# Mutating an antibody Fv against a Bartonella phage related protein

The binder covered a mostly helical surface of a phage related protein from Bartonella, where hydrophobic side chains lay among charged and polar ones. Every structure and binding effect described here was computed, not measured.

Target sequence: MKADMDKIIREEARLIILKGLACERSETLSSAMIERLLYSYGIRRDRDFVHNELSWMEDQGAVTLKQMGSVFLRR

Starting Fv: VH: EVQLQQSGPELEKPGASVKISCMASGYTFTQSFMNWVKQSNGKSLEWIGNILPLMSTTRYNQKFKDKATLTVDKSSSTAYMQLKSLTSEDSAVYYCARDSPDSDVGGALDYWGQGTSVTVSS VL: DIVMTQSPATLSVTPGDRVSLSCRASQSVGTNLHWYQQKSHESPRLLIKYASESVIPSRFSGSGSGSDFTLSINSVEPEDVGVYYCQNNTGDTVTFGSGTKLEIK

The predicted pose of the binder on its target:
């Protein structure tokens, strides 16, 4: 149950991050903003969770991470 | 410079609705929570709720969830609060206030609007 | 919910006094405690964030952690008249104290 819930939360977080990036004109969000965005959806996770999800998404080619924690949507 | 400009005073009758605006400038509107605060009798401060404009996600104080509705218009960088079914208990000054863009969730309210007085007459 | 208790309710002082205003949380809030000043006919203004972090260098300083917090004014001036509020933000809810009114004798 806990492992299944963690997978669901990670998948929802990734979708929310992509939607947030698509809604932003610059297609750029800071990691701090991503934490706040996830929090507004009830995903109350710490900075380590956000960093791990962003790293995974970058490894999959969905986003690009920049210096200072900026995140760009990869097209 | 960050500025929050609120709409002017309202005088309403019991049972009416009112919609207060808060126009933001000087920062990225979509990326900071906008909070609404009620001040009664010039002293008591009560948090009503907030909205994150990026995707219009809202959170309400349970006390106000059936009274207030928070919305935004991203194109004009304006936040709105609608109060419905007005009673004399709703007479107060209402503020919009920006959540600090700190990395920590649960930040301070670093900039405030000038306040909007709502008076509900009998 | 967290209750924020401020004391005293009213503090009458002479210009030049050093004063301390108390804020107590009903449960530990770590350092998630902020201080505001509201002058007559104005909106609140943020003074201190996260218990001790000054927004602008000033005569105001904050201290405390957990459940007991203090706002200090090292030399009160007539322009400091107003109401001072503490505030906590859990991320889910925002709670204000009842305020301390600072006035000049």
């Amino acid at each position: 149950m806990k492992a299944d819930m963690d997978k669901i939360i990670r998948e929802e977080a990734r979708l929310i991050i992509l939607k947030g990036l698509a809604c932003e004109r610059s297609e750029t969000l800071s990691s701090a903003m991503i934490e706040r965005l996830l929090y507004s959806y009830g995903i109350r996770r710490d900075r380590d969770f956000v960093h791990n999800e962003l790293s995974w998404m970058e490894d999959q080619g969905a986003v690009t991470l920049k210096q200072m924690g900026s995140v760009f949507l990869r097209r | 410079e960050v500025q929050l400009q609120q709409s002017g005073p309202e005088l309403e009758k019991p049972g009416a609705s009112v919609k207060i605006s808060c126009m933001a400038s000087g920062y990225t509107f979509t990326q900071s929570f906008m909070n609404w605060v009620k001040q009664s009798n010039g002293k008591s401060l009560e948090w009503i709720g907030n909205i994150l404009p990026l995707m219009s996600t809202t959170r309400y104080n349970q006390k106000f969830k059936d009274k207030a509705t928070l919305t935004v218009d991203k194109s004009s960088s304006t936040a709105y609060m609608q109060l419905k079914s007005l009673t004399s208990e709703d007479s107060a000054v209402y503020y919009c206030a920006r959540d600090s863009p700190d990395s920590d969730v649960g930040g301070a309210l670093d900039y405030w609007g000038q306040g909007t007085s709502v008076t509900v007459s009998s | 919910d967290i209750v924020m208790t401020q004391s005293p309710a009213t503090l009458s002082v002479t210009p030049g006094d050093r004063v301390s205003l108390s804020c107590r949380a009903s449960q530990s809030v770590g350092t998630n405690l902020h201080w505001y000043q509201q002058k007559s006919h104005e909106s609140p203004r943020l003074l201190i964030k996260y218990a001790s972090e000054s927004v602008i260098p000033s005569r105001f300083s904050g201290s405390g952690s957990g459940s007991d917090f203090t706002l200090s004014i090292n030399s009160v001036e007539p322009e400091d008249v107003g109401v001072y509020y503490c505030q906590n933000n859990t991320g889910d809810t925002v709670t204000f104290g009842s305020g301390t009114k600072l006035e000049i004798k």

Numbering is sequential along each chain, not by an antibody scheme. Binder residues are marked heavy or light, and all others belong to the target. Each round was made from, and compared with, the template, the best design up to then.

## Round 1: heavy G to K at position 107

Predicted binding was essentially unchanged by G to K at heavy position 107, so the template stayed. This CDR-H3 glycine had no steady target contact. Lysine brought a positive charge near the positive R36 and found no favorable partner.

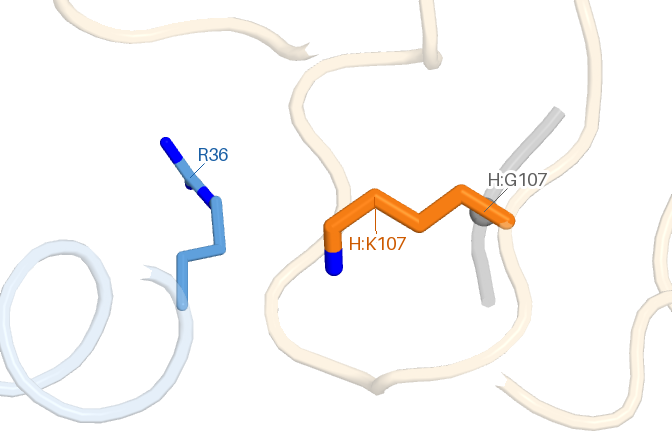
Heavy G to K at position 107 beside R36, with the old side chain in gray, the new in orange and target residues in blue. Dashes in these pictures mark polar contacts in a single prediction; only those that persist from model to model count as bonds in the text.

## Round 2: heavy L to W at position 52

With L to W at heavy position 52, the design was expected to be a far weaker binder and was dropped. The CDR-H2 leucine had nestled against M33, L37 and S40. The variant could not be placed reliably, though the large indole may simply not have fitted.

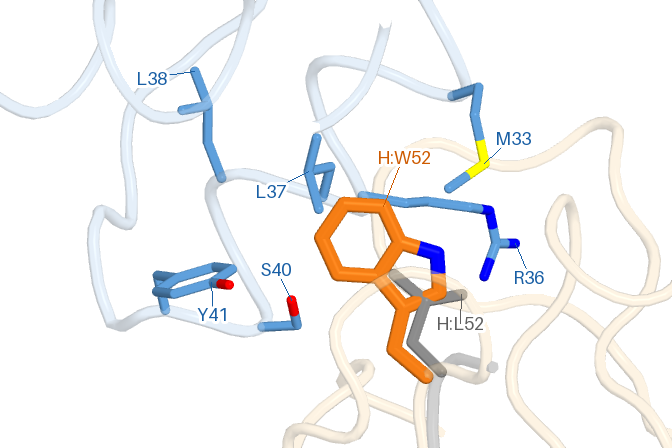
Heavy L to W at position 52, overlaid on the earlier design's pose, with M33, R36, L37 and S40.

## Round 3: heavy T to I at position 30 and T to H at position 57

Together, these mutations sharply reduced predicted binding, and neither was kept. Heavy T30 in CDR-H1 had hydrogen-bonded to E24, while heavy T57 in CDR-H2 had hydrogen-bonded to S40 and rested against Y41. Both hydroxyls were removed, but with no dependable pose and no separate variants, the cause stayed open.

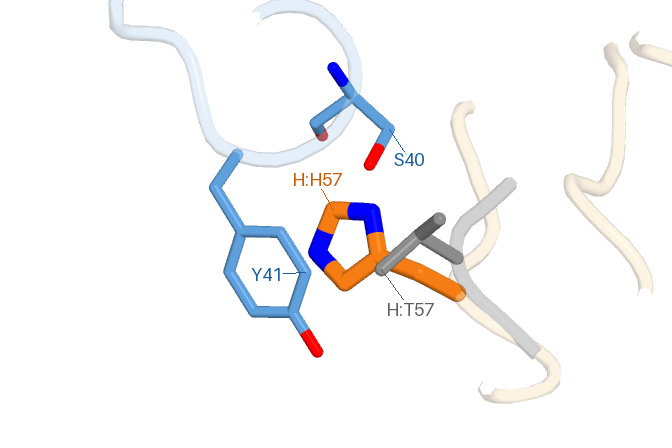
Heavy T to H at position 57, with S40 and Y41.

## Round 4: heavy Q to H at position 31

Predicted binding improved with Q to H at heavy position 31, which entered the template. Like glutamine, this CDR-H1 histidine hydrogen-bonded to E24 and touched M33. It gave up L29 but added a backbone hydrogen bond to R36, as did heavy S103. The ring may have seated the loop better while preserving the polar contact. Heavy D104 now lay near the like-charged E35.

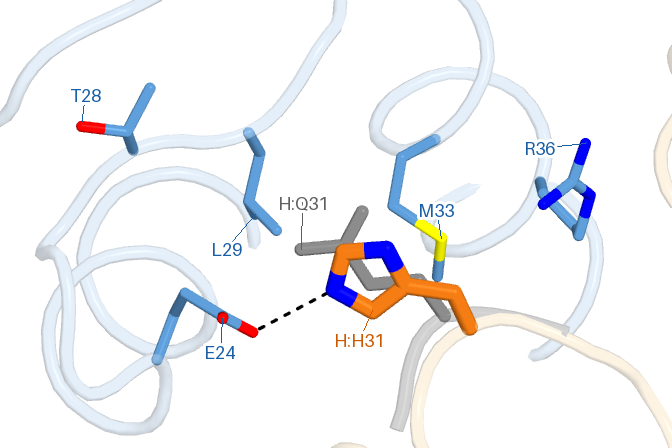
Heavy Q to H at position 31, with E24, L29, M33 and R36.

## Round 5: heavy F to T at position 33

F to T at heavy position 33 gave what was expected to be a weaker binder, and the template stood. The CDR-H1 phenylalanine had lain against R36 and S40, whereas threonine only grazed R36. The short side chain probably could not reach across that surface.

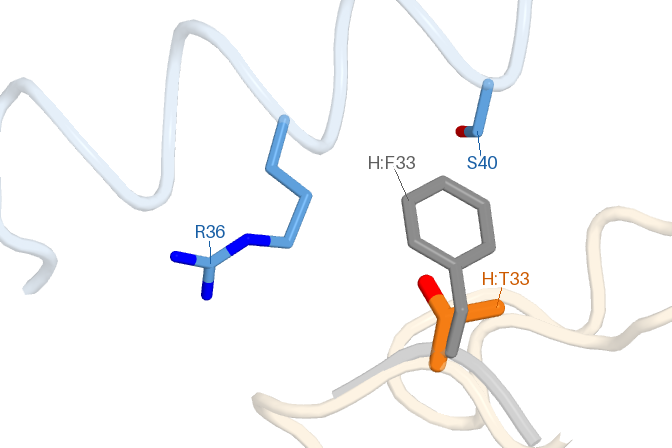
Heavy F to T at position 33, with R36 and S40.

## Round 6: heavy D to E at position 99 and D to Y at position 104

This CDR-H3 pair improved predicted binding, and both mutations were carried forward. Heavy position 99 had no lasting target contact as either residue. At heavy position 104, tyrosine replaced a negative charge near E35, packed against that glutamate and made a backbone hydrogen bond to R36. Relief of repulsion was a plausible reason, although neither mutation was tested alone.

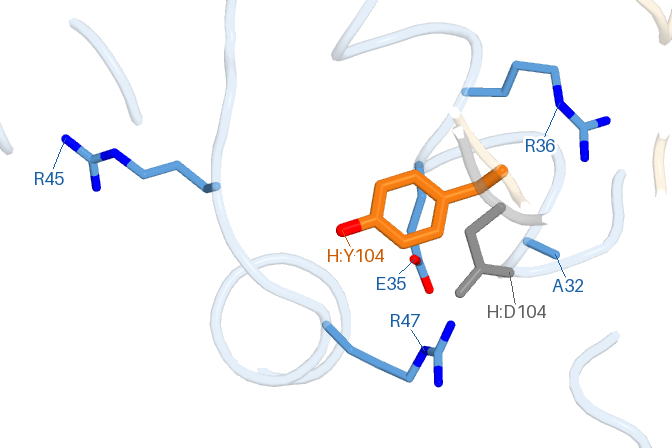
Heavy D to Y at position 104, with E35, R36 and R47.

## Round 7: heavy L to V at position 52 and R to K at position 59

A much weaker binder was expected from these CDR-H2 mutations, and both were discarded. Valine barely reached M33, L37 and S40, which leucine had covered. Heavy R59 had hydrogen-bonded to the Y39 backbone; lysine bonded to the S40 backbone instead and remained near the positive R44. Heavy L54 also lost M33 and L37, and new contacts elsewhere apparently did not compensate. Either mutation could have been responsible.

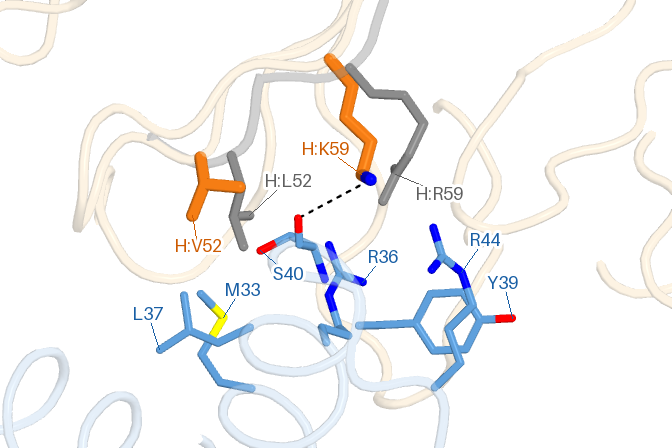
Heavy L to V at position 52 and R to K at position 59, with M33, L37, Y39, S40 and R44.

## Round 8: heavy R to W at position 59

Predicted binding fell steeply with R to W at heavy position 59, so arginine stayed. Tryptophan removed the like charge near R44 but, as lysine had, exchanged the Y39 backbone hydrogen bond for one to the S40 backbone. Arginine's reach to Y39 seemed to matter more than the repulsion it brought.

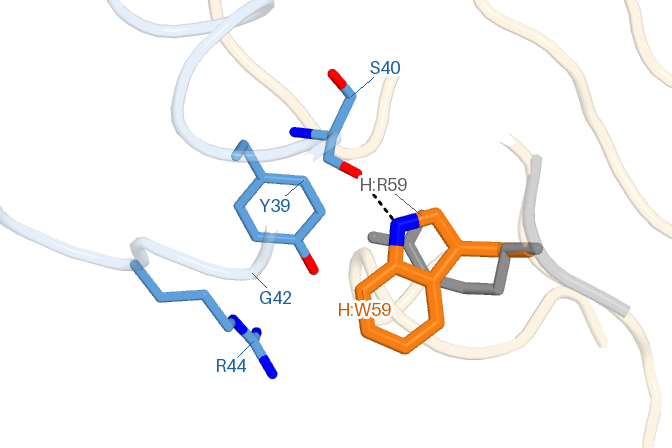
Heavy R to W at position 59, with Y39, S40 and R44.

## Round 9: heavy F to I at position 33 and light D to E at position 92

The double mutant was expected to be a far weaker binder and was set aside. It removed the heavy-chain ring lying on R36 and S40 and lengthened the CDR-L3 side chain that had formed a salt bridge with R44. Its pose was too uncertain to show which change mattered.

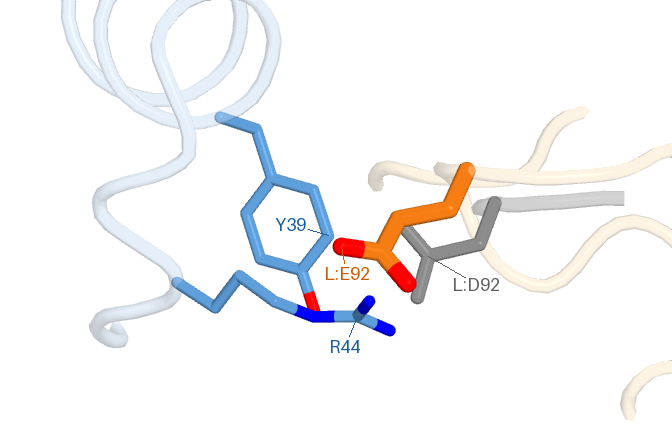
Light D to E at position 92, with Y39 and R44.

## Round 10: light G to I at position 91

G to I at light position 91 reduced predicted binding and was not adopted. The CDR-L3 glycine had only brushed Y39, while isoleucine packed against Y39 and R44 and made a backbone hydrogen bond to Y39. These gains did not explain the result; perhaps the loop needed glycine's flexibility.

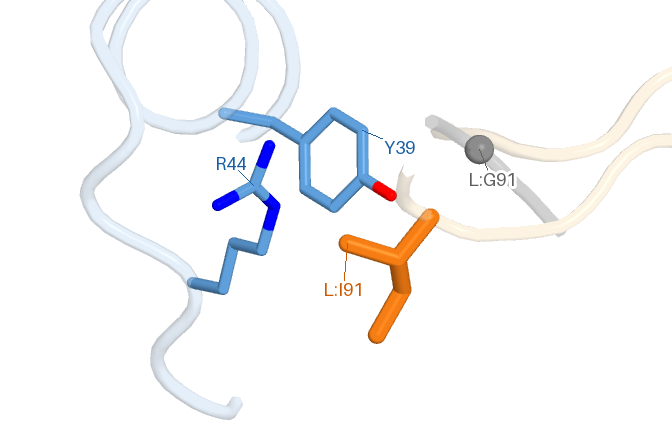
Light G to I at position 91, with Y39 and R44.

## Round 11: heavy F to M at position 33 and V to Y at position 105

Predicted binding was reduced by this pair, leaving the template as it was. Methionine kept S40 but lost R36, while the CDR-H3 tyrosine lay against Y39 just as valine had. Heavy Y104 also lost its backbone hydrogen bond to R36, and heavy L54 left M33. A looser hold on R36 may have contributed, but the mutations were not separated.

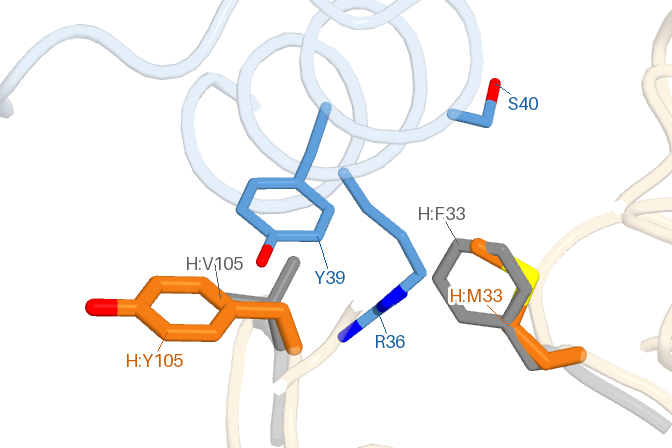
Heavy F to M at position 33 and V to Y at position 105, with R36, Y39 and S40.

## Round 12: heavy H to F at position 31

H to F at heavy position 31 greatly reduced predicted binding, and histidine was retained. Phenylalanine packed against E24, L29 and M33 and kept the backbone hydrogen bond to R36, but could not hydrogen-bond to E24 as glutamine and histidine had. Leaving that carboxylate against a nonpolar ring was probably costly. Heavy Y104 again lost its bond to R36.

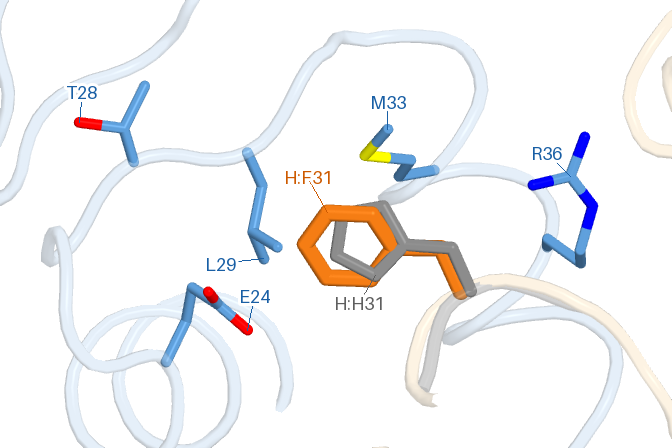
Heavy H to F at position 31, with E24, L29, M33 and R36.

## Round 13: heavy L to M at position 52 and T to K at position 57

These mutations made for a much weaker predicted binder, and neither was taken further. Methionine held M33 and L37 but let go of R36 and S40. Lysine still lay against S40 and Y41, without threonine's hydrogen bond. Heavy H31 also lost its bond to R36. Both mutations loosened contact with S40, a possible shared cause.

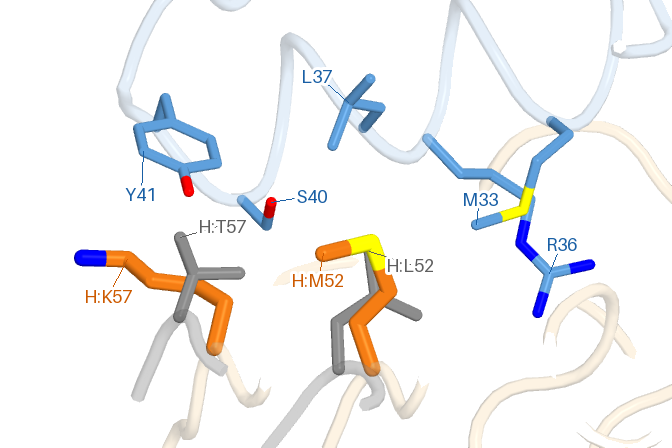
Heavy L to M at position 52 and T to K at position 57, with M33, R36, L37, S40 and Y41.

## Round 14: heavy L to T at position 52

Leucine stayed in the template after L to T at heavy position 52 severely reduced predicted binding. No trustworthy pose emerged to replace its contacts with M33, R36, L37 and S40. Larger, smaller and unbranched replacements had all fared poorly, some in pairs, suggesting that leucine's shape mattered along with its hydrophobicity.

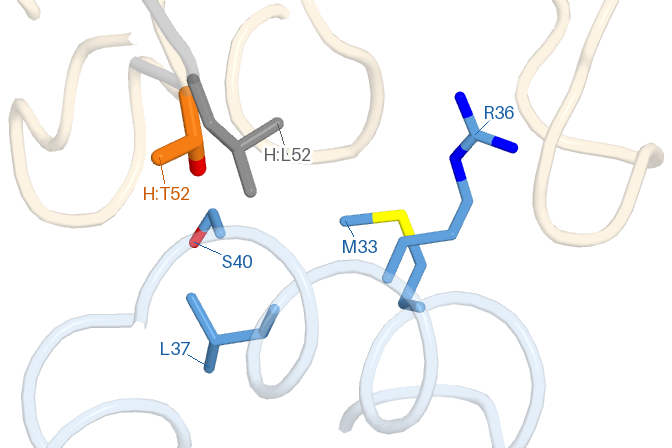
Heavy L to T at position 52, with M33, R36, L37 and S40.

## Round 15: heavy Y to G at position 104

With Y to G at heavy position 104, the design was expected to be a stronger binder and became the template. Glycine gave up the packing on E35 but kept the backbone hydrogen bond to R36. Heavy V105 gained R36, and heavy L54 gained G20 and E24. The ring was evidently dispensable, and glycine may have let CDR-H3 settle closer without restoring aspartate's charge.

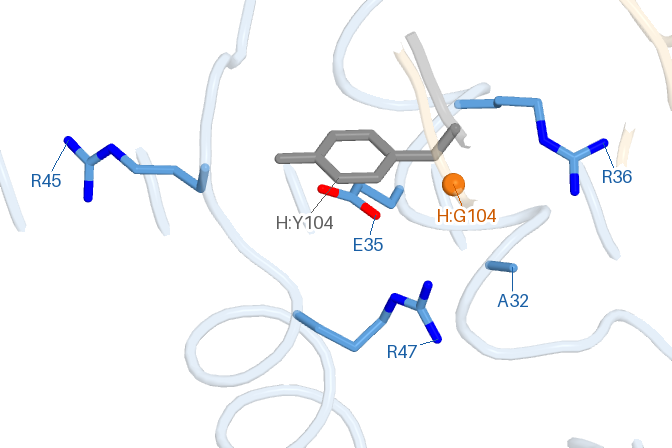
Heavy Y to G at position 104, with E35, R36 and R47.

## The final design and what the target wants

The best design came from round 15. It carried heavy Q to H at position 31, D to E at position 99 and D to G at position 104. Its interface was confidently modelled, and it was expected to be a far stronger binder than the starting Fv.

Final Fv: VH: EVQLQQSGPELEKPGASVKISCMASGYTFTHSFMNWVKQSNGKSLEWIGNILPLMSTTRYNQKFKDKATLTVDKSSSTAYMQLKSLTSEDSAVYYCARESPDSGVGGALDYWGQGTSVTVSS VL: DIVMTQSPATLSVTPGDRVSLSCRASQSVGTNLHWYQQKSHESPRLLIKYASESVIPSRFSGSGSGSDFTLSINSVEPEDVGVYYCQNNTGDTVTFGSGTKLEIK

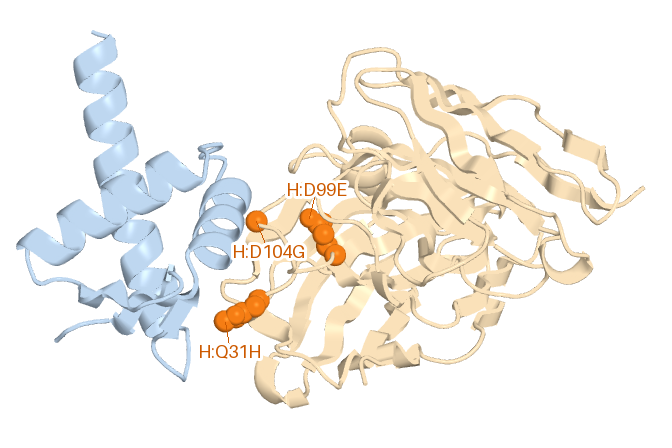
The final complex, with the target in pale blue, the binder in pale orange and side chains that differ from the start as orange spheres.

The predictions favored a hydrophobic core with leucine at heavy position 52 against M33 and L37, and phenylalanine at heavy position 33 over R36 and S40. Heavy L54 and M55 extended this core toward C23 and Y41 but were never varied.

Around it, they favored a hydrogen-bonding side chain for E24, best supplied by heavy H31, and arginine at heavy position 59 for the Y39 backbone. Glycine did best at heavy position 104, whose backbone bonded to R36. Heavy T57 on S40, heavy V105 on Y39 and light D92 on R44 also carried the interface, though each was changed only in pairs.

The predictions argued against reshaping heavy L52, shrinking heavy F33, facing E24 with a nonpolar ring at heavy position 31 and, less certainly, placing an acid beside E35. They also disfavored isoleucine at light position 91, despite its added contacts.